# An antibody Fv against the Andreprevotia DUF2917 domain-containing protein

Target: MLNDQQHLNIPEQLQALPCGRVVVLPANAQVNVHAGLLWITDDGDQDIVLAAGNSHRGQGRMLAEALEPALFDVDRPDATPVAG

Starting Fv, each chain numbered sequentially: VH: EVKLEESGGGLVQAGGSMKLSCVASGFTFSDYDMNWVRQSPEKGLEWVAEIDQKELSYATHYAESVKGRFSISRDDSRSTVYLQMNNLRAEDTGIYYCTRVNEYYADVMDYWGQGTSVTVSS VL: DIVLTQSPASLAVSPGQRATISCRPSESYGFSGFYWVNWFQQKPGQPPKLLIYASSNLASGVPARFTGSGSGTDFSLNIHPMEEDDIAMYFCQQLYGNIWTFGGGTKLEIK

A model of the two together, with the target as the first chain:
């Protein structure tokens, strides 16, 4: 449990984020939006708004805020494990 | 195992002040948002305050009923969240729970402490 | 402000039968397939315990006889078959923005 899921390795399961809520995402991850609207900020000095069907790979630390209630998943940049 | 242990409750006179503490163990405290939730027979469960994790800059949020009177804070080096309660009223009487927010699949209060009782006398 | 209306306030169910508890938010969120109602069980002298998160997902260790469903402004918790161990208070919860809201609770008893 502790080393499991929170992991440190994000599963393929969808993540839900209520409107106005901010979440910390894994560094350098690709975010795939299935529903709603996410505002992504990262270390690359970029703000990007993702609607359903769109994806973005961030740079460095990533935050997401739901501008509308959102469903999304997160793919890591490679197979190399990130220690939790 | 995740544990949350509240303390600092008791009897206090209306208009008085009280500070609650909640000591956490079994997880990386700085990675989690923390909350206070209170419960009374009259109002049931009522959210009081939230303090965000370190990465979200420890932002704070309050229920309208306590805004300006209560202050939530945390000390990550002691794995402890606090609730400073000022200008207490009878309607603040209840059991105060410390809770952890799990964000993995959805934001949810996944672990709760046993609670500490606060009684505000008139 | 969102108000969560739970009904009934009290419910008595025979063992083996079905218990259904309703939660109605005063406003709906964004899109179909709503996932933002959480359900908690509270036994006497204990804190609330998470049962269901994001409307329909079982928390770890929760028996499959608990199911959550609903969308928009009409959500339910279903317990089937009802067991004696399920005697408790049940609360729904929503998070919208940074505001957490709880329902008024439903007391579930053996009939």
């Amino acid at each position: 449990m502790l080393n499991d899921q929170q992991h440190l390795n994000i599963p393929e399961q969808l993540q839900a984020l209520p409107c106005g809520r901010v979440v910390v995402l894994p560094a350098n991850a690709q975010v795939n939006v299935h529903a709603g609207l996410l505002w992504i900020t990262d270390d690359g000095d970029q703000d990007i708004v993702l609607a359903a069907g769109n994806s973005h790979r961030g740079q460095g630390r990533m935050l997401a805020e739901a501008l509308e209630p959102a469903l999304f998943d997160v793919d890591r940049p490679d197979a190399t494990p990130v220690a939790g | 195992e995740v544990k949350l242990e509240e303390s600092g409750g008791g009897l206090v006179q209306a208009g008085g002040s009280m500070k609650l503490s909640c000591v956490a163990s079994g997880f990386t405290f700085s990675d989690y948002d923390m909350n206070w939730v209170r419960q009374s027979p009259e109002k049931g469960l009522e959210w009081v305050a939230e303090i965000d994790q370190k990465e979200l800059s420890y932002a704070t949020h309050y229920a309208e009923s306590v805004k300006g009177r209560f202050s939530i804070s945390r000390d990550d080096s002691r794995s402890t969240v606090y609730l400073q309660m000022n200008n207490l009223r009878a309607e603040d009487t209840g059991i105060y729970y410390c809770t952890r927010v799990n964000e993995y699949y959805a934001d949810v209060m996944d672990y709760w402490g046993q609670g500490t009782s606060v009684t505000v006398s008139s | 402000d969102i108000v969560l209306t739970q009904s009934p306030a009290s419910l008595a169910v025979s063992p083996g039968q079905r218990a259904t508890i309703s939660c109605r938010p005063s406003e709906s969120y964004g899109f179909s397939g709503f996932y933002w109602v959480n359900w908690f069980q509270q036994k006497p002298g204990q804190p609330p315990k998470l049962l269901i998160y994001a409307s329909s997902n079982l928390a770890s260790g929760v028996p499959a006889r608990f199911t959550g469903s609903g969308s928009g402004t009409d959500f339910s918790l279903n317990i089937h078959p009802m067991e004696e161990d399920d005697i408790a208070m049940y609360f729904c919860q929503q998070l919208y923005g940074n505001i957490w809201t709880f329902g008024g609770g439903t007391k579930l008893e053996i009939k």

Every structure and outcome here was computed rather than measured.

## The light-chain loops and CDR-H2

We began with H:G26S/L:F31S/L:W100K, where H: and L: mark the antibody's heavy and light chains; target residues go unprefixed. Predicted binding came out far weaker than for the parent sequence, the best design so far. L:F31 had rested on A35 and P69, and L:W100 had grazed R21, while H:G26 made no lasting contact. Losing two aromatic rings may have hurt, but the mutant had no reliable pose to inspect.

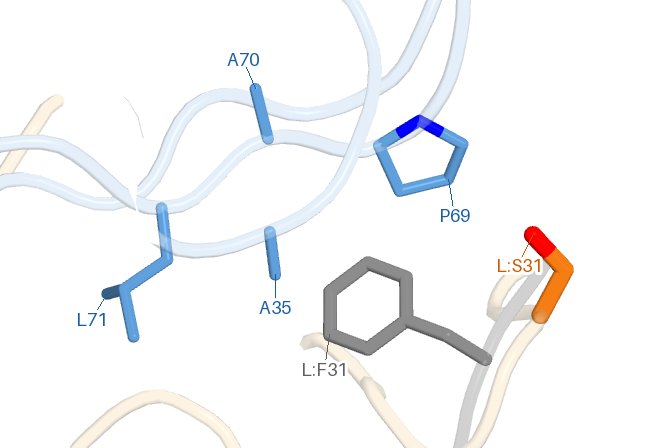
L:F31S near A35 and P69, with the old side chain gray, the new one orange and target residues blue. The close-ups each come from a single predicted structure, whose polar contacts are dashed; the text counts only contacts that most of the models share.

There was reason to expect that H:E55Q/H:L56W made binding far weaker. In the parent sequence, H:E55 formed a salt bridge with R61, and H:L56 lay against V22, V24 and L63. Glutamine removed the charge and tryptophan perhaps crowded that hydrophobic patch, though the mutant's placement was uncertain.

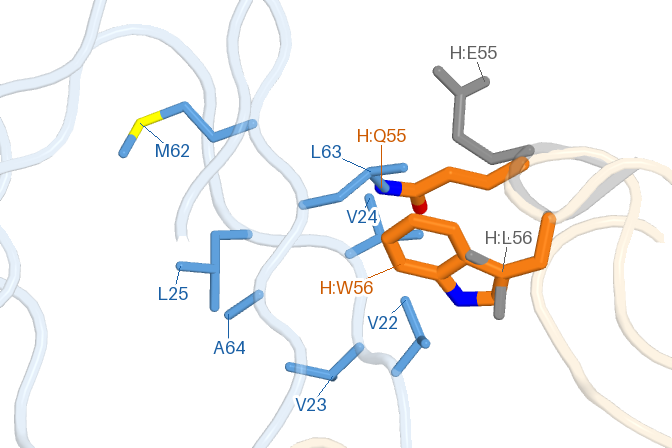
H:E55Q/H:L56W overlaid on the parent pose, beside V22, V24 and L63.

## Around R21 and P18

For H:E50L/H:Y104A, predicted binding was far lower. H:E50 had paired with R21, whereas H:Y104 only brushed P11 and Q15. Leucine could not balance the arginine's charge, a plausible cause, although no dependable pose emerged.

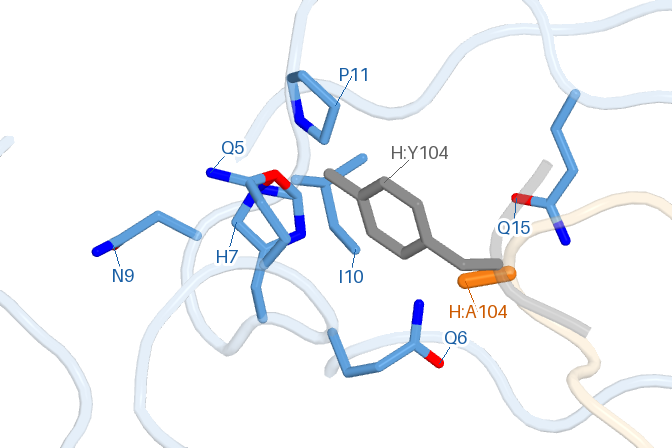
H:Y104A overlaid on the parent pose, near P11 and Q15.

With H:D107P/L:G33D/L:W36F, modelled binding came out far stronger, and this mutant became the parent sequence. Position H:107 traded its salt bridge with R21 for packing against P18. The smaller ring at L:36 kept A16, L17 and P18 but released P69 and A70, and L:33 stayed out of contact. The pose shifted: H:E103 now paired with R21, and H:Y105 moved from Q13 to I10 and L14. So the arginine found another acid while nonpolar packing spread, which may explain the gain.

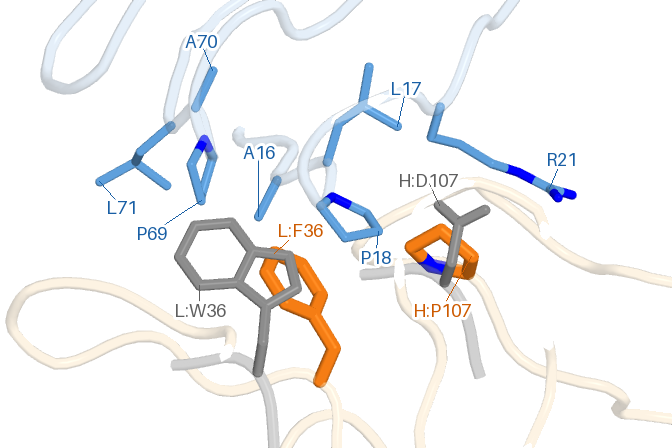
H:D107P and L:W36F around A16, L17, P18 and R21.

## CDR-H3 and the target's N-terminal stretch

We had reason to expect weaker binding from H:V101A/H:Y105R/L:Y53T. Arginine at H:105 kept the backbone hydrogen bond to A16, but swapped tyrosine's packing on I10 and L14 for hydrogen bonds to the backbone of I10, P11 and L14. L:53 lost its slight touch on L8, while H:101 still skimmed R21. As the pose moved, H:E103 lost its bond to Q15 and L:F36 left P18. The new polar contacts apparently did not repay these losses.

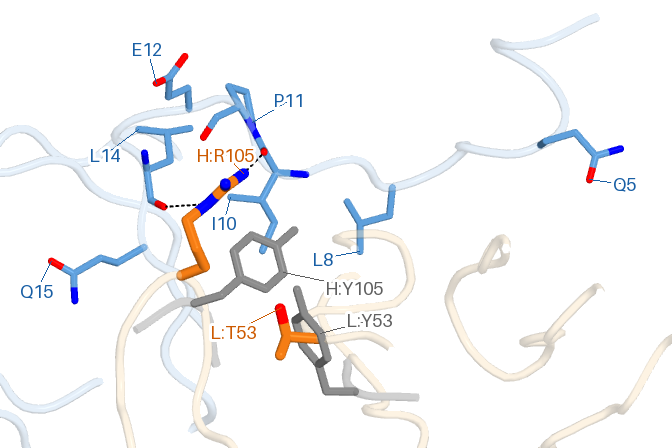
H:Y105R and L:Y53T near L8, I10, P11 and L14.

For H:Y104L/L:L95M, computed binding held about steady, and the parent sequence stayed. Position H:104 switched from Q5 to I10, and methionine covered P18 and R21 as leucine had. Both sites seemed to tolerate another hydrophobic side chain.

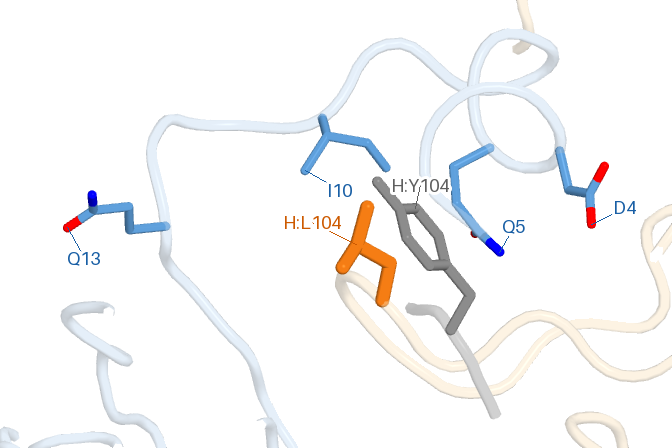
H:Y104L near Q5 and I10.

With H:Y111G/L:F34P/L:Y53I, predicted binding came out weaker. L:34 lost its packing on A16 and L:53 its glancing contact with L8; H:111 was out of contact either way. The pose shifted, breaking the hydrogen bond from L:N98 to R21. Glycine and proline alter backbone flexibility, so they may have reshaped the loops.

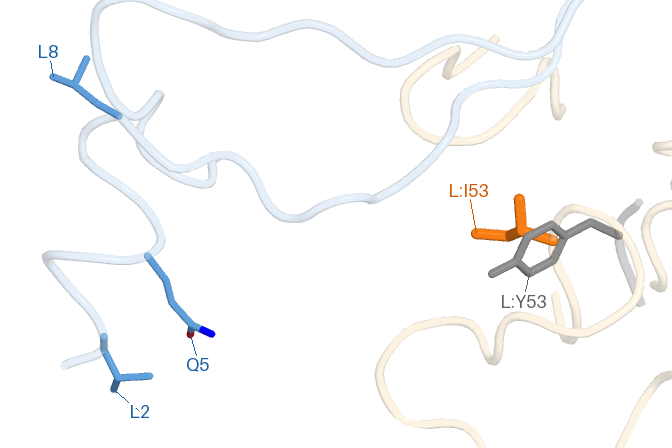
L:Y53I near Q5 and L8.

There was reason to expect that H:Y105W/L:F36W/L:Y53W weakened binding. Yet each tryptophan added contact: H:105 reached Q13, L:36 regained P69, and L:53 settled against L8. The contacts did not explain this outcome, and more touching surface was evidently no guarantee of improvement.

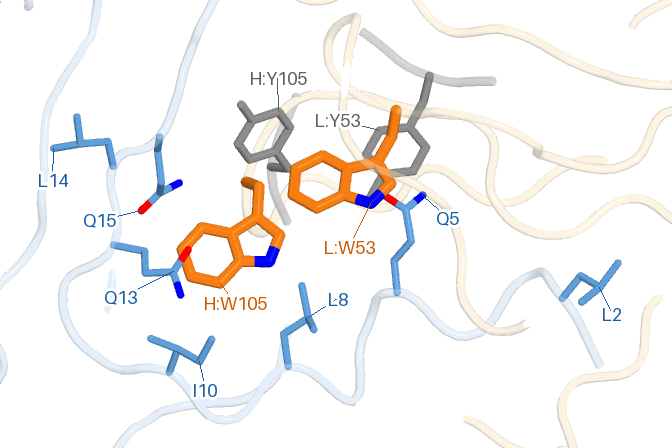
H:Y105W and L:Y53W near L8, I10, Q13 and L14.

## CDR-L1 and the partners of R21

For H:D33E/H:D110Y/L:F36V, modelled binding was far lower, with no trustworthy pose. H:D33 had paired with R21, H:D110 had no stable contact, and L:F36 had covered A16, L17 and P18. Valine may have been too short for that surface, though the longer acid or the new tyrosine could also have interfered.

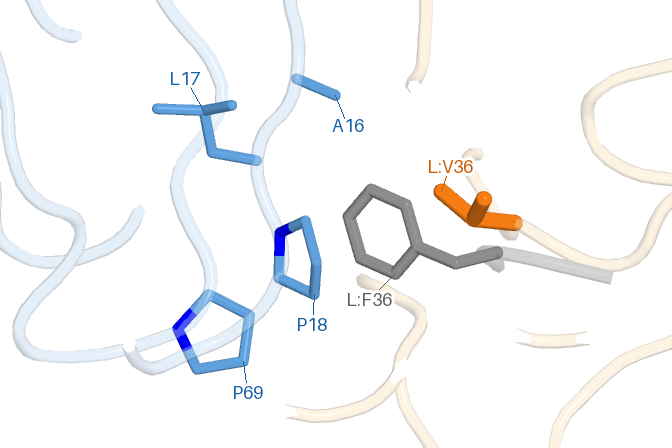
L:F36V overlaid on the parent pose, beside A16, L17 and P18.

With L:Y29L/L:S32I, predicted binding came out stronger, giving us a new parent sequence. Serine at L:32 had made no lasting contact, but isoleucine lay against P69, A70 and L71. Position L:29 merely grazed P69, before and after. A branched hydrocarbon meeting a nonpolar patch was the likelier explanation, although the mutations were not tested apart.

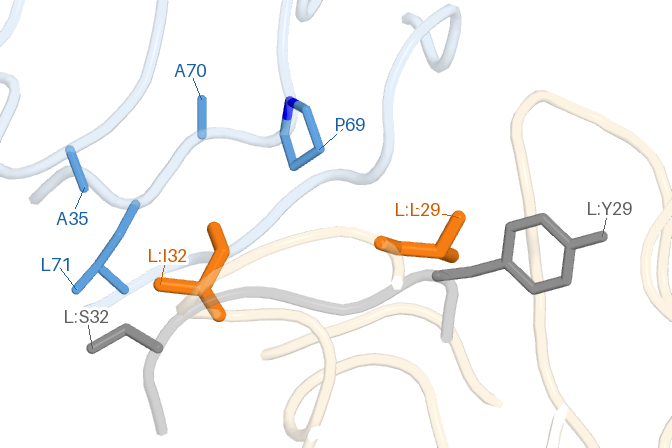
L:Y29L/L:S32I beside P69, A70 and L71.

We could expect H:D33N/H:E103T/H:Y104F to make binding neither stronger nor weaker, and it was not carried forward. Both H:33 and H:103 gave up their salt bridges to R21. H:103 also left V23 but kept its backbone bond to Q15, while phenylalanine at H:104 held Q5 and added I10. Perhaps that packing offset the losses, with H:E50 still available to the arginine.

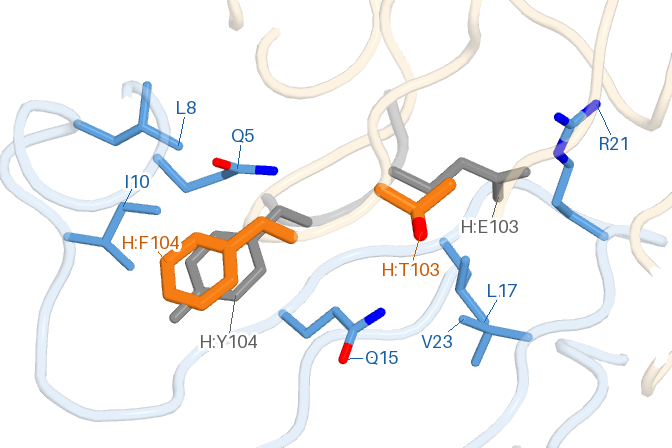
H:E103T and H:Y104F near Q5, I10, Q15 and R21.

For H:E50A/L:I32V/L:F36A, computed binding was far lower. All three shortened side chains fell out of contact: H:50 with R21, L:32 with P69 through L71, and L:36 with A16 through P18. The L:N98 hydrogen bond to R21 went too. Several anchors vanished together, so we could not apportion the blame.

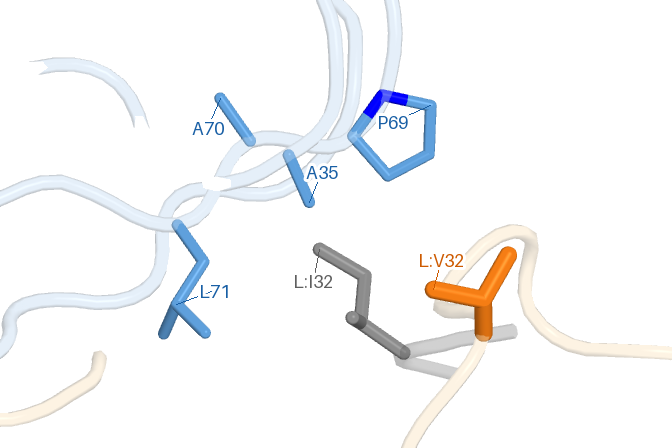
L:I32V near P69, A70 and L71.

With H:D33N/H:Y104F/L:Y96D, predicted binding came out stronger, and this became the parent sequence. Again H:33 went from a salt bridge to a faint touch on R21, and H:F104 added I10. L:96 had no stable contact in either form. Compared with the earlier mutant sharing both heavy-chain mutations, this one kept H:E103 and carried L:D96; either difference could have mattered.

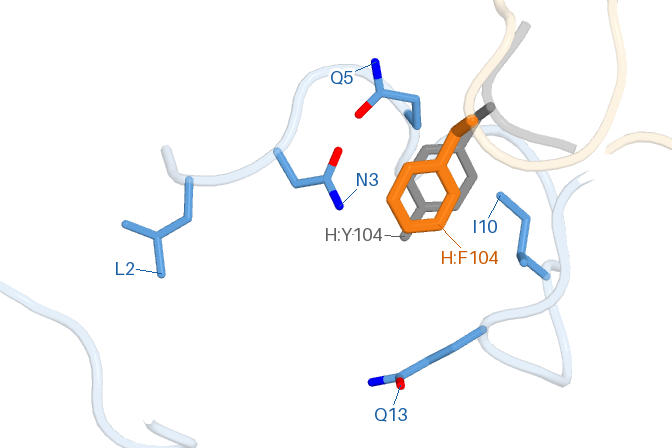
H:Y104F near Q5 and I10.

## The rim and the center of the interface

There was reason to expect little change in binding from L:Y35L/L:V37M/L:S55V, so the parent sequence remained. Leucine only skimmed A16 and L71, where tyrosine had packed, and the other two positions stayed clear of the target. New contacts, including L:I32 with A35 and H:P107 with R21, may have compensated.

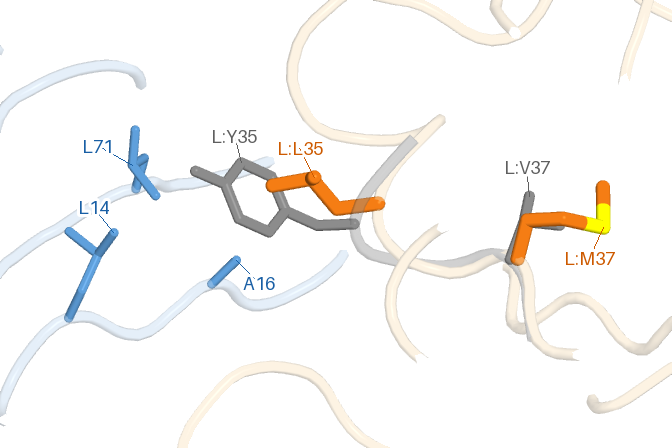
L:Y35L and L:V37M near A16 and L71.

For H:E50H/H:Y111T/L:I32T, modelled binding was lower. Histidine just brushed R21 in place of a salt bridge, and H:111 lost a faint contact with H7. Threonine at L:32 met A35 and L71 but left P69 and A70, which L:F31 picked up, while L:Y35 came away from the target. The missing charge and the smaller, more polar L:32 were both plausible costs.

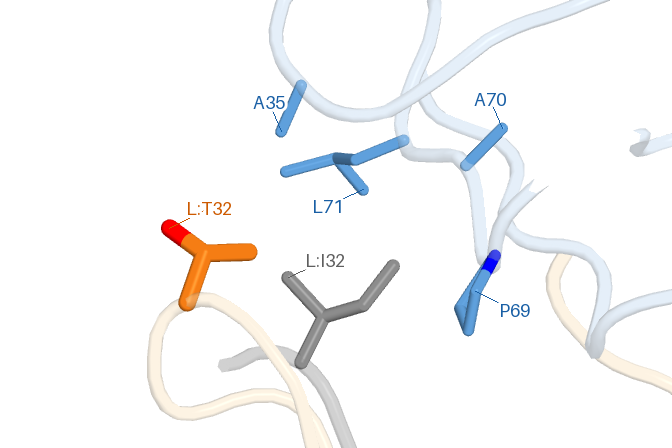
L:I32T near A35, P69, A70 and L71.

With H:V101Q/L:L95Y/L:W100Y, predicted binding came out far weaker. Tyrosine at L:95 kept the packing on P18 and R21 and even added a hydrogen bond to R21. H:101 still grazed that arginine, but L:100 no longer did. Elsewhere H:E103 lost Q15, H:L56 lost V23 and L:I32 lost P69, suggesting that changes at the center had disturbed the surrounding fit.

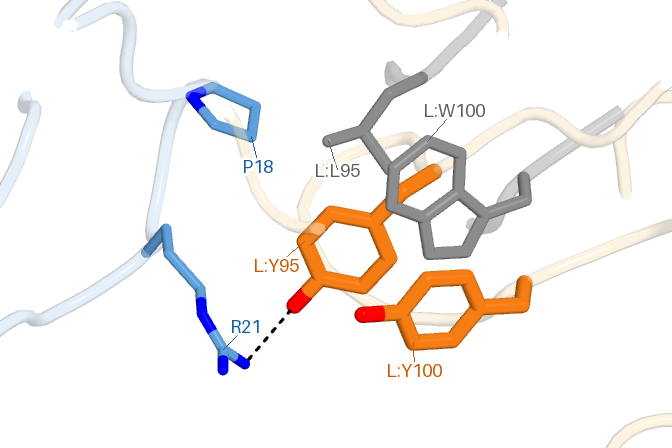
L:L95Y and L:W100Y beside P18 and R21.

We could expect H:N102S/H:F104I to leave binding about unchanged, and it was not adopted. Serine dropped slight contacts with Q5 and L8. Isoleucine only brushed Q5, Q13 and Q15, where phenylalanine had packed against Q5 and I10. This edge appeared forgiving.

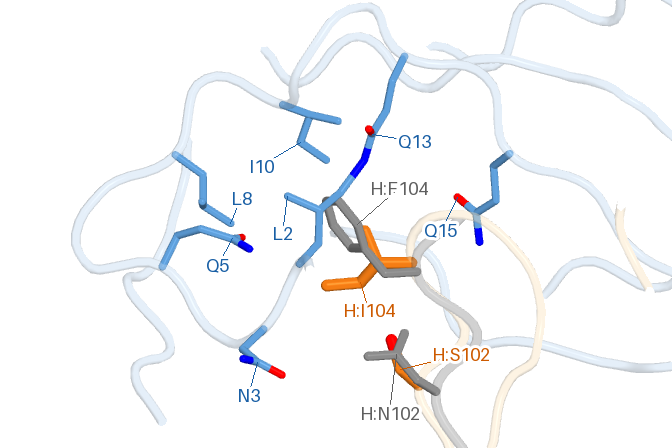
H:N102S/H:F104I near Q5, L8, I10 and Q15.

## The whole interface

The best design combined H:D107P/L:G33D/L:W36F, L:Y29L/L:S32I and H:D33N/H:Y104F/L:Y96D. It had a confidently modelled interface and was predicted to bind far more strongly than the starting Fv.

Final sequence: VH: EVKLEESGGGLVQAGGSMKLSCVASGFTFSDYNMNWVRQSPEKGLEWVAEIDQKELSYATHYAESVKGRFSISRDDSRSTVYLQMNNLRAEDTGIYYCTRVNEFYAPVMDYWGQGTSVTVSS VL: DIVLTQSPASLAVSPGQRATISCRPSESLGFIDFYFVNWFQQKPGQPPKLLIYASSNLASGVPARFTGSGSGTDFSLNIHPMEEDDIAMYFCQQLDGNIWTFGGGTKLEIK

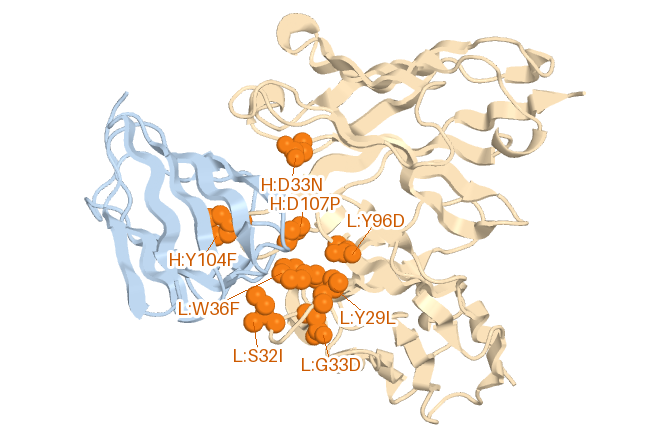
The final complex, with the target pale blue, the binder pale orange and side chains changed from the start as orange spheres.

So what did this target want? Mutations always came in groups, which made any single preference an inference. Around R21, the predictions favored acids at H:50 and H:103 and a hydrogen bond from L:N98. Every mutant lacking H:E50 fared worse, whereas the acids at H:33 and H:107 were dispensable.

Around that charged center, the predictions favored well-fitted nonpolar side chains: leucine at H:56 on V22 through V24 and L63, phenylalanine at L:36 on A16 through P18, proline at H:107 against P18, and isoleucine at L:32 on P69 through L71. They also favored leucine or methionine at L:95, and tyrosine at H:105 against I10 and L14, with backbone bonds from H:103 to Q15 and H:105 to A16. H:104 accepted several sizeable hydrophobic residues.

The predictions argued against removing the charge at H:50, shrinking L:32 or L:F36, and placing bulkier rings at H:56, H:105 or L:95, even where a ring added contacts.